# Tuning a helical minibinder against a PemK-like protein

The target was a PemK-like protein from Actinomycetes, although the sequence used may represent only one domain of it. The binder was a 74-residue minibinder that faced it with two helices.

Target sequence: MSGHGRPTAEFARTIAYAPDLDGAADPGEIVWTWVPFEEDPQQGKDRPVLVVGRDGDHLLGLMLSSKDYHRGDSDWQSIGTGSWDADRRESFVRLDRVLTVEENGIRREGAVCESNRFDAVADVLRERFGWT

Starting binder: NKIVKEKLKILTALYVAYAEALDAIMFSSEYVVKQNPNASKKEIKEVYRIYREAMKPLKKEKAKVKKEIEKLSQ

The site combined strand residues of the target (K45, R47, M63, W76, R94), a short helical stretch around Y69, and loops carrying H4, F37 and the run from D73 to D75. Binder helix 1 lay along the strands and reached the F37 loop, while helix 2 ran past Y69 toward D75.

All structures and binding effects described here were computed rather than measured. At each step, a script mutated the current lead, meaning the best design so far, and the variant was compared with it.

## Helix 1 from the strands to the F37 loop

In the first step, the F27M/S28A variant was predicted to engage the target less strongly than the starting design. Binder F27 had rested against target H4, R47 and M63, whereas S28 only grazed target E39. The variant had no reliable pose, so its contacts could not be read. A flexible methionine may have been a poor substitute for the broad ring, though S28A could have contributed.

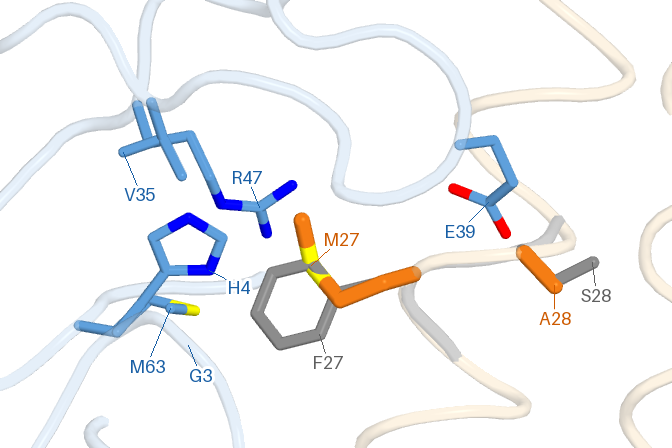
Binder mutations F27M/S28A near target H4, E39, R47 and M63, with old side chains in gray, new ones in orange and target residues in blue. Only one of the repeated predictions is pictured each time, with dashes for its possible hydrogen bonds; the text counts only contacts that most of the models share.

Next came K34F/K45D, and this variant was predicted to bind more strongly than the starting design. Binder K34 had leaned on target F37; the phenylalanine packed against both F37 and Q43, while binder Q35 lost its hydrogen bond to Q43. Binder position 45, on helix 2, made no lasting contact with either side chain. Pairing aromatic rings was the likelier source of the gain, but it was not tested separately. The variant became the current lead.

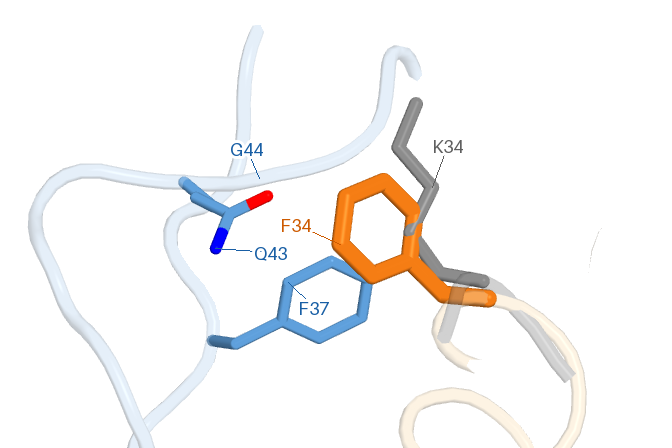
Binder mutation K34F beside target F37, Q43 and G44.

## Around target R94, D75 and Y69

The Y15L/D23E variant, by prediction, may well have bound about as tightly as the current lead. On helix 1, Y15 had hydrogen-bonded to target S74 and D75, which leucine could not do. The longer E23 kept the salt bridge to target R94, added one to R97, and traded a hydrogen bond with S2 for one with H4. Contacts also shifted elsewhere, with binder K62 exchanging target D73 for D96. Gains and losses may have cancelled, and neither mutation was kept.

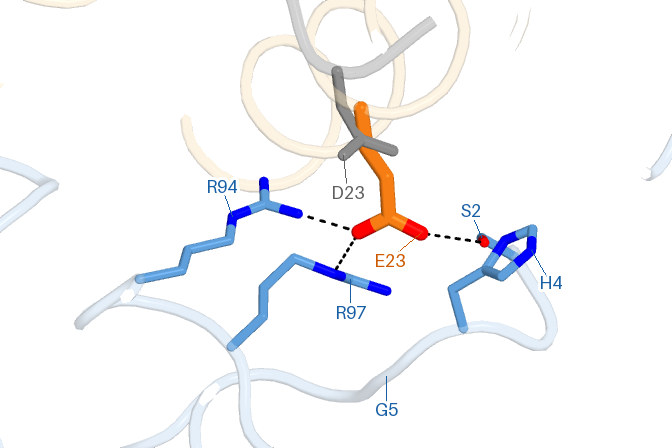
Binder mutation D23E among target S2, H4, R94 and R97.

After Y15K/K59I, the binder likely bound tighter in the model. K15 made no steady contact in place of the tyrosine's hydrogen bonds. On helix 2, K59 had hydrogen-bonded to the backbone of target Y69, and isoleucine instead packed against Y69 and D73. Binder K66 also gained a salt bridge to target D75, although some packing was lost elsewhere. A compact nonpolar group against the tyrosine plausibly helped, as might extra positive charge near the acidic loop. Both mutations were carried forward.

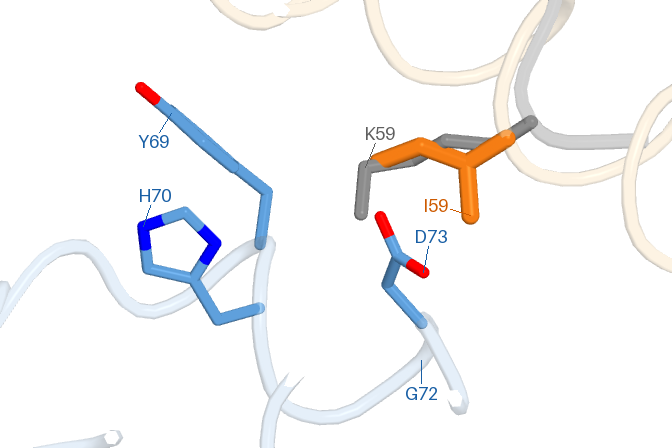
Binder mutation K59I beside target Y69, H70, G72 and D73.

## Polar and aromatic contacts along both helices

The Y31A variant was built from this new lead and was the weaker predicted binder. Y31, on helix 1, had covered target F37, E39 and D40, but alanine reached only F37. A new salt bridge from binder E30 to target R47 did not make up the difference. As a single mutation, this was good evidence that the tyrosine's reach across the loop mattered.

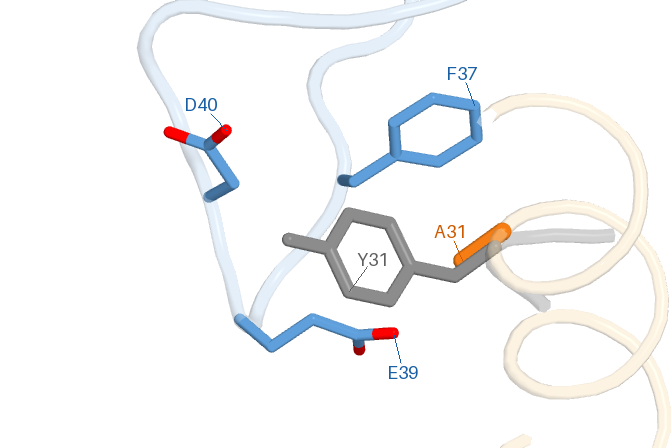
Binder mutation Y31A opposite target F37, E39 and D40.

The E30K/K62V variant was predicted to engage the target far less strongly than the current lead, and no dependable pose emerged. Binder E30 had formed a salt bridge with target K45, and binder K62 with target D73 and D75. One mutation put a positive charge before a basic patch, and the other removed a positive charge from an acidic one. Either could have accounted for the loss.

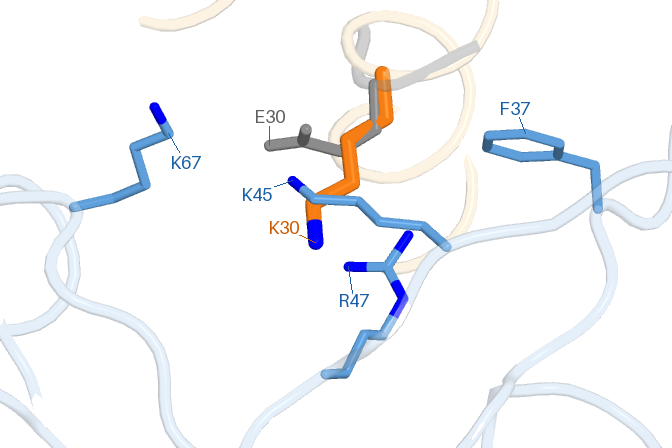
Binder mutation E30K, laid onto the earlier design's pose, near target F37, K45, R47 and K67.

With D23N/I59P, computed binding was much weaker than for the current lead. The neutral N23 still touched target R94 but lost the salt bridge, which binder E20 took up at the price of lying near the like-charged target D96. P59 gave up the packing on target Y69 and D73. Proline also lacks the amide hydrogen that a helix needs, so it may have distorted helix 2.

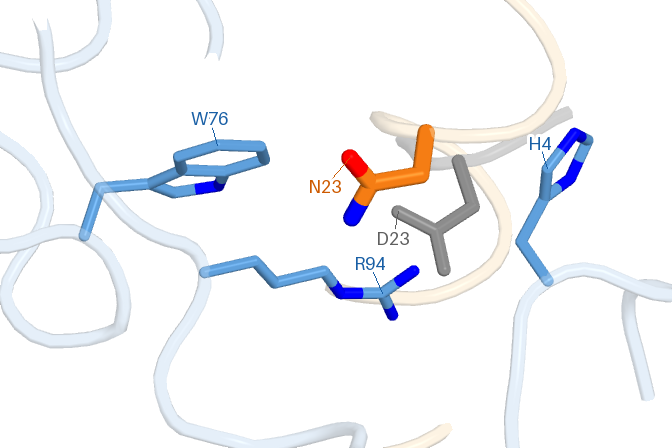
Binder mutation D23N near target H4, W76 and R94.

The Y31F/M55E variant may well have bound far less tightly than the current lead, since the prediction could not place it with confidence. Y31F preserved the ring that had met target F37, E39 and D40 but removed its hydroxyl. M55E put a charge where helix 2 had packed against target Y69, close to the acidic D68. That looked the harsher change, but the pairing left the hydroxyl's value unknown.

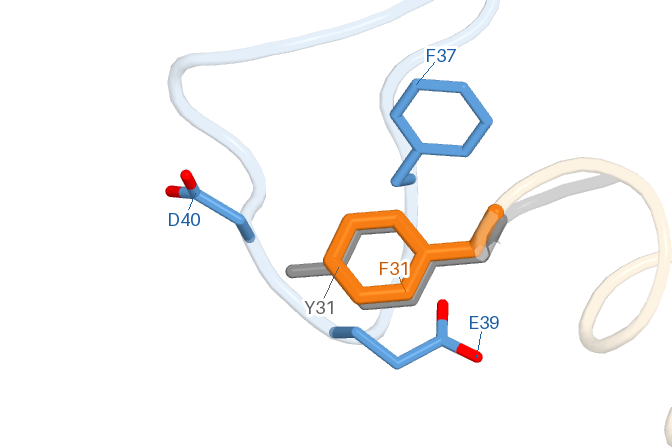
Binder mutation Y31F beside target F37, E39 and D40.

After D23N/F34N, the binder likely bound much more loosely, with no settled pose in the prediction. The mutations removed both the charge that had paired with target R94 and the ring that had lain on target F37 and Q43. D23N had now appeared in two poor variants, which suggested a need for the acid, though each time another disruptive mutation accompanied it.

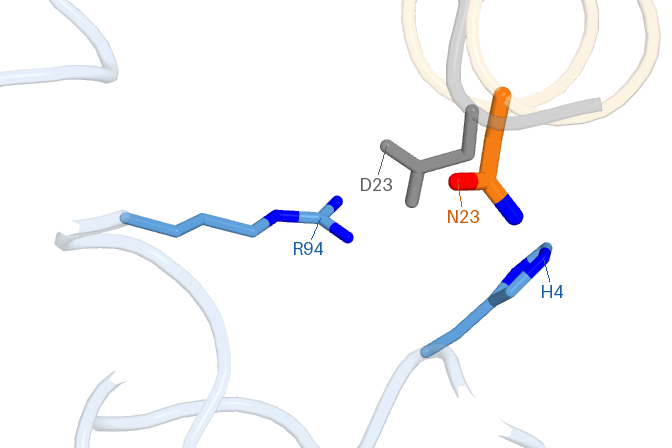
Binder mutation D23N, laid onto the earlier design's pose, near target H4 and R94.

## The middle of helix 1 and its neighbors

The A19P/L22D variant, also made from the current lead, was by far the weaker predicted binder and had no trustworthy pose. Binder A19 had only brushed target D75 and D96, and L22 had only brushed D73, so little direct contact was at stake. More probably, proline disturbed helix 1, the new aspartate was repelled by the target's acids, or both.

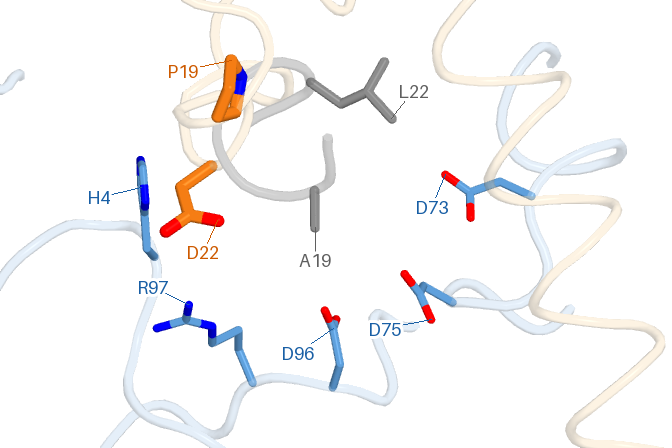
Binder mutations A19P/L22D, laid onto the earlier design's pose, near target H4, D73, D75, D96 and R97.

The L22F/R52K variant engaged the target less strongly in the prediction than the current lead did. F22 reached target Y69, H70 and W76, well beyond the leucine's glancing contact. On helix 2, K52 retained the arginine's salt bridge to target D68 and its packing on Y69. The contacts did not explain the decline, a reminder that touching more of a target need not improve a design.

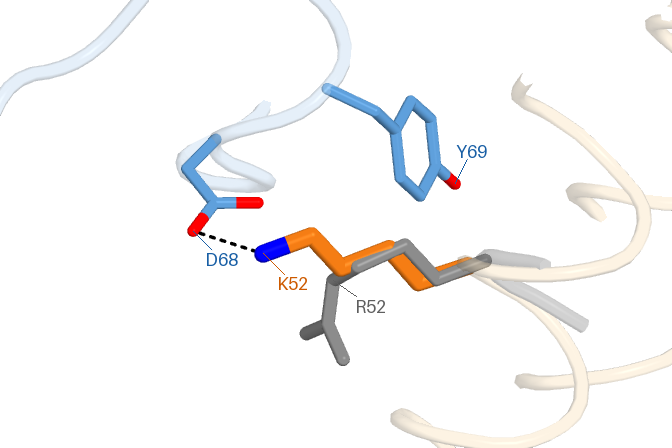
Binder mutation R52K beside target D68 and Y69.

For M26V/F34L, predicted binding fell far below that of the current lead, and the pose became uncertain. Binder M26 had packed against target W76, and F34 against target F37 and Q43. Both replacements were still hydrophobic, but valine is shorter and less comfortable in a helix, and leucine has no flat aromatic face. Shape apparently mattered at one or both positions.

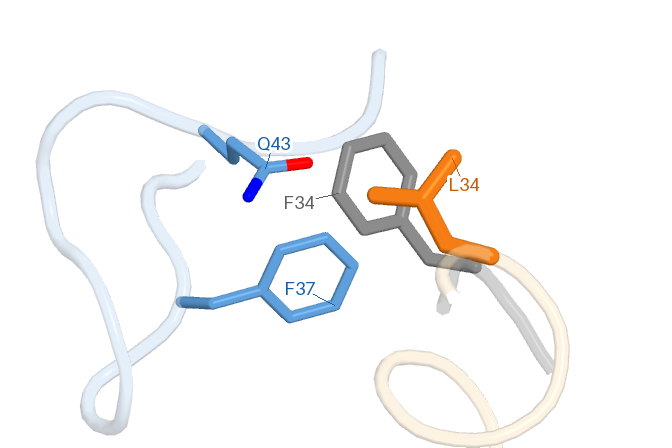
Binder mutation F34L beside target F37 and Q43.

## The G72 to S74 loop and the strand face

Taken alone, A63N may well have tightened binding, as the variant was predicted to surpass the current lead. The alanine, on helix 2, had made no steady contact. Asparagine hydrogen-bonded to the backbone of target G72 and S74 and also to the S74 side chain, while binder D23 gained a hydrogen bond to target H4. A short amide can both donate and accept hydrogen bonds, which seemed to suit this loop. The variant became the current lead.

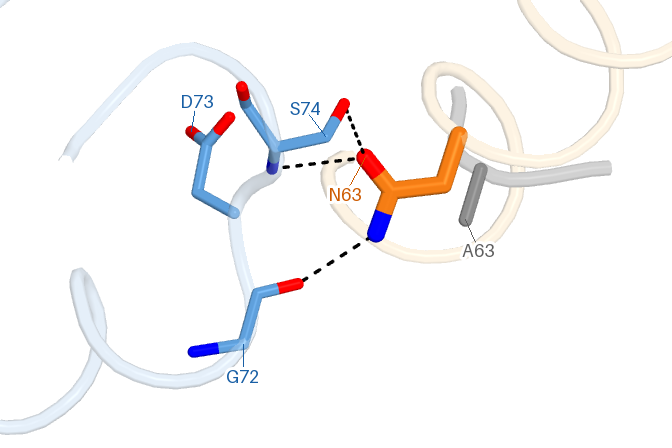
Binder mutation A63N beside target G72, D73 and S74.

After M26Q, the binder likely bound more loosely in the model. Methionine had packed on target W76, whereas glutamine merely skimmed S65, Y69, H70 and W76. The two side chains are similar in length, so this single mutation pointed to a need for nonpolar character in that aromatic corner.

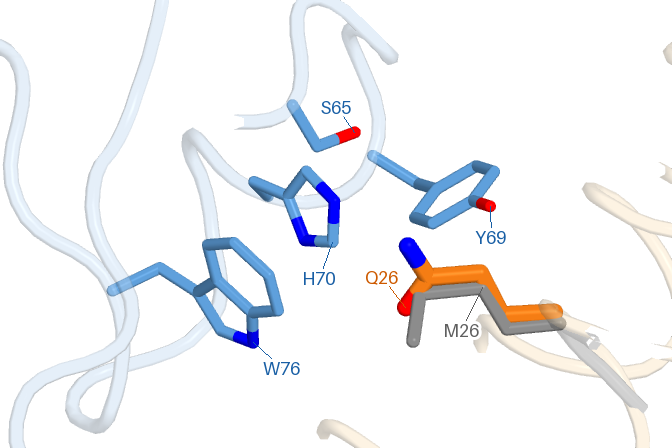
Binder mutation M26Q among target S65, Y69, H70 and W76.

The F27L/N63T variant was derived from the same lead and was predicted to be much the weaker binder. Binder F27 had contacted target G3, H4, R47 and M63, but leucine made only faint contact with H4 and R47. T63 lost the asparagine's hydrogen bonds and scarcely reached target G72. Both helices thus lost contacts, and the cost could not be divided between them.

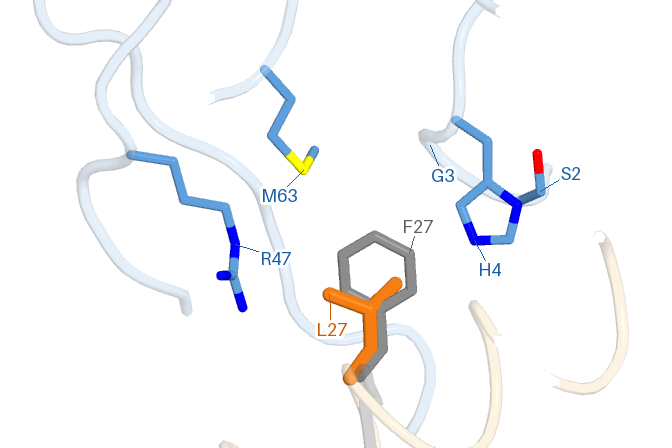
Binder mutation F27L near target G3, H4, R47 and M63.

The M26S/N63H variant was expected to engage the target far less strongly than the current lead. S26 gained a hydrogen bond to target Y69 but gave up the packing on W76. H63 held no steady contact with the loop that asparagine had bound. Together with the threonine variant, this suggested that polarity at binder position 63 was insufficient without the right geometry.

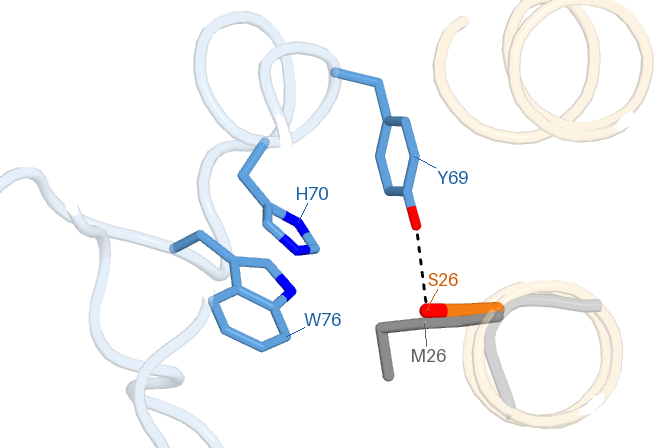
Binder mutation M26S near target Y69, H70 and W76.

For E30D/K66Q, modelled binding was stronger than for the current lead. The shorter D30 formed salt bridges with both target K45 and R47, where glutamate had paired only with K45. Q66 surrendered the lysine's hydrogen bond to target S74 and salt bridge to D75, but also removed a positive charge near target R128. Binder K15 took over the bridge to D75, itself approaching R128, and binder D23 lost its hydrogen bond to target H4. Better charge pairing at position 30 was a plausible cause, though it was not isolated. Both mutations were kept.

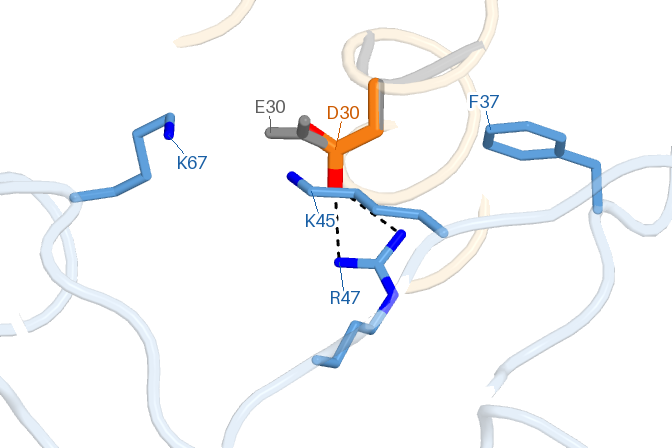
Binder mutation E30D near target F37, K45, R47 and K67.

## The complete interface

This last variant was the best overall, carrying Y15K/E30D/K34F/K45D/K59I/A63N/K66Q. It had a confidently modelled interface and was predicted to bind far better than the starting design.

Final binder: NKIVKEKLKILTALKVAYAEALDAIMFSSDYVVFQNPNASKKEIDEVYRIYREAMKPLIKEKNKVQKEIEKLSQ

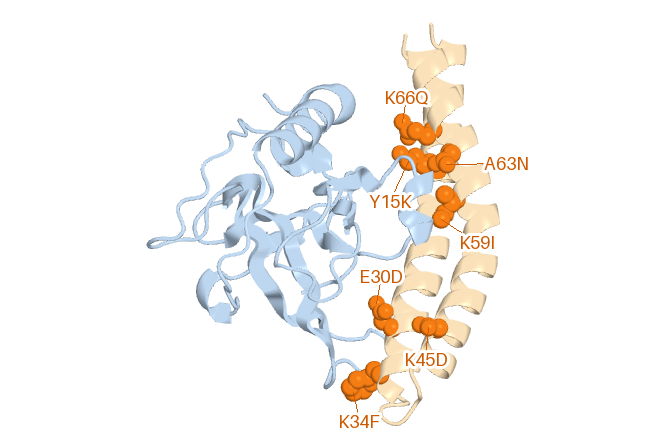
The final complex, with the target in pale blue, the binder in pale orange and side chains that differ from the start as orange spheres.

On binder helix 1, the predictions favored acids at 23 and 30, facing target R94 and the K45/R47 pair. They favored methionine at 26 against target W76, phenylalanine at 27 against H4, R47 and M63, and tyrosine at 31 with phenylalanine at 34 over the F37 loop.

On helix 2, they favored nonpolar M55 and I59 against target Y69, with R52 paired to target D68 and K62 to D73 and D75. Asparagine at 63 supplied hydrogen bonds to target G72 and S74. Single mutations gave the clearest support for binder M26, Y31 and N63; the other preferences rested on paired changes or modelled contacts.

The predictions argued against prolines within the helices, charges facing their own kind, smaller replacements for the interface rings, and polar side chains where the binder met the target's W76 or packed on its Y69.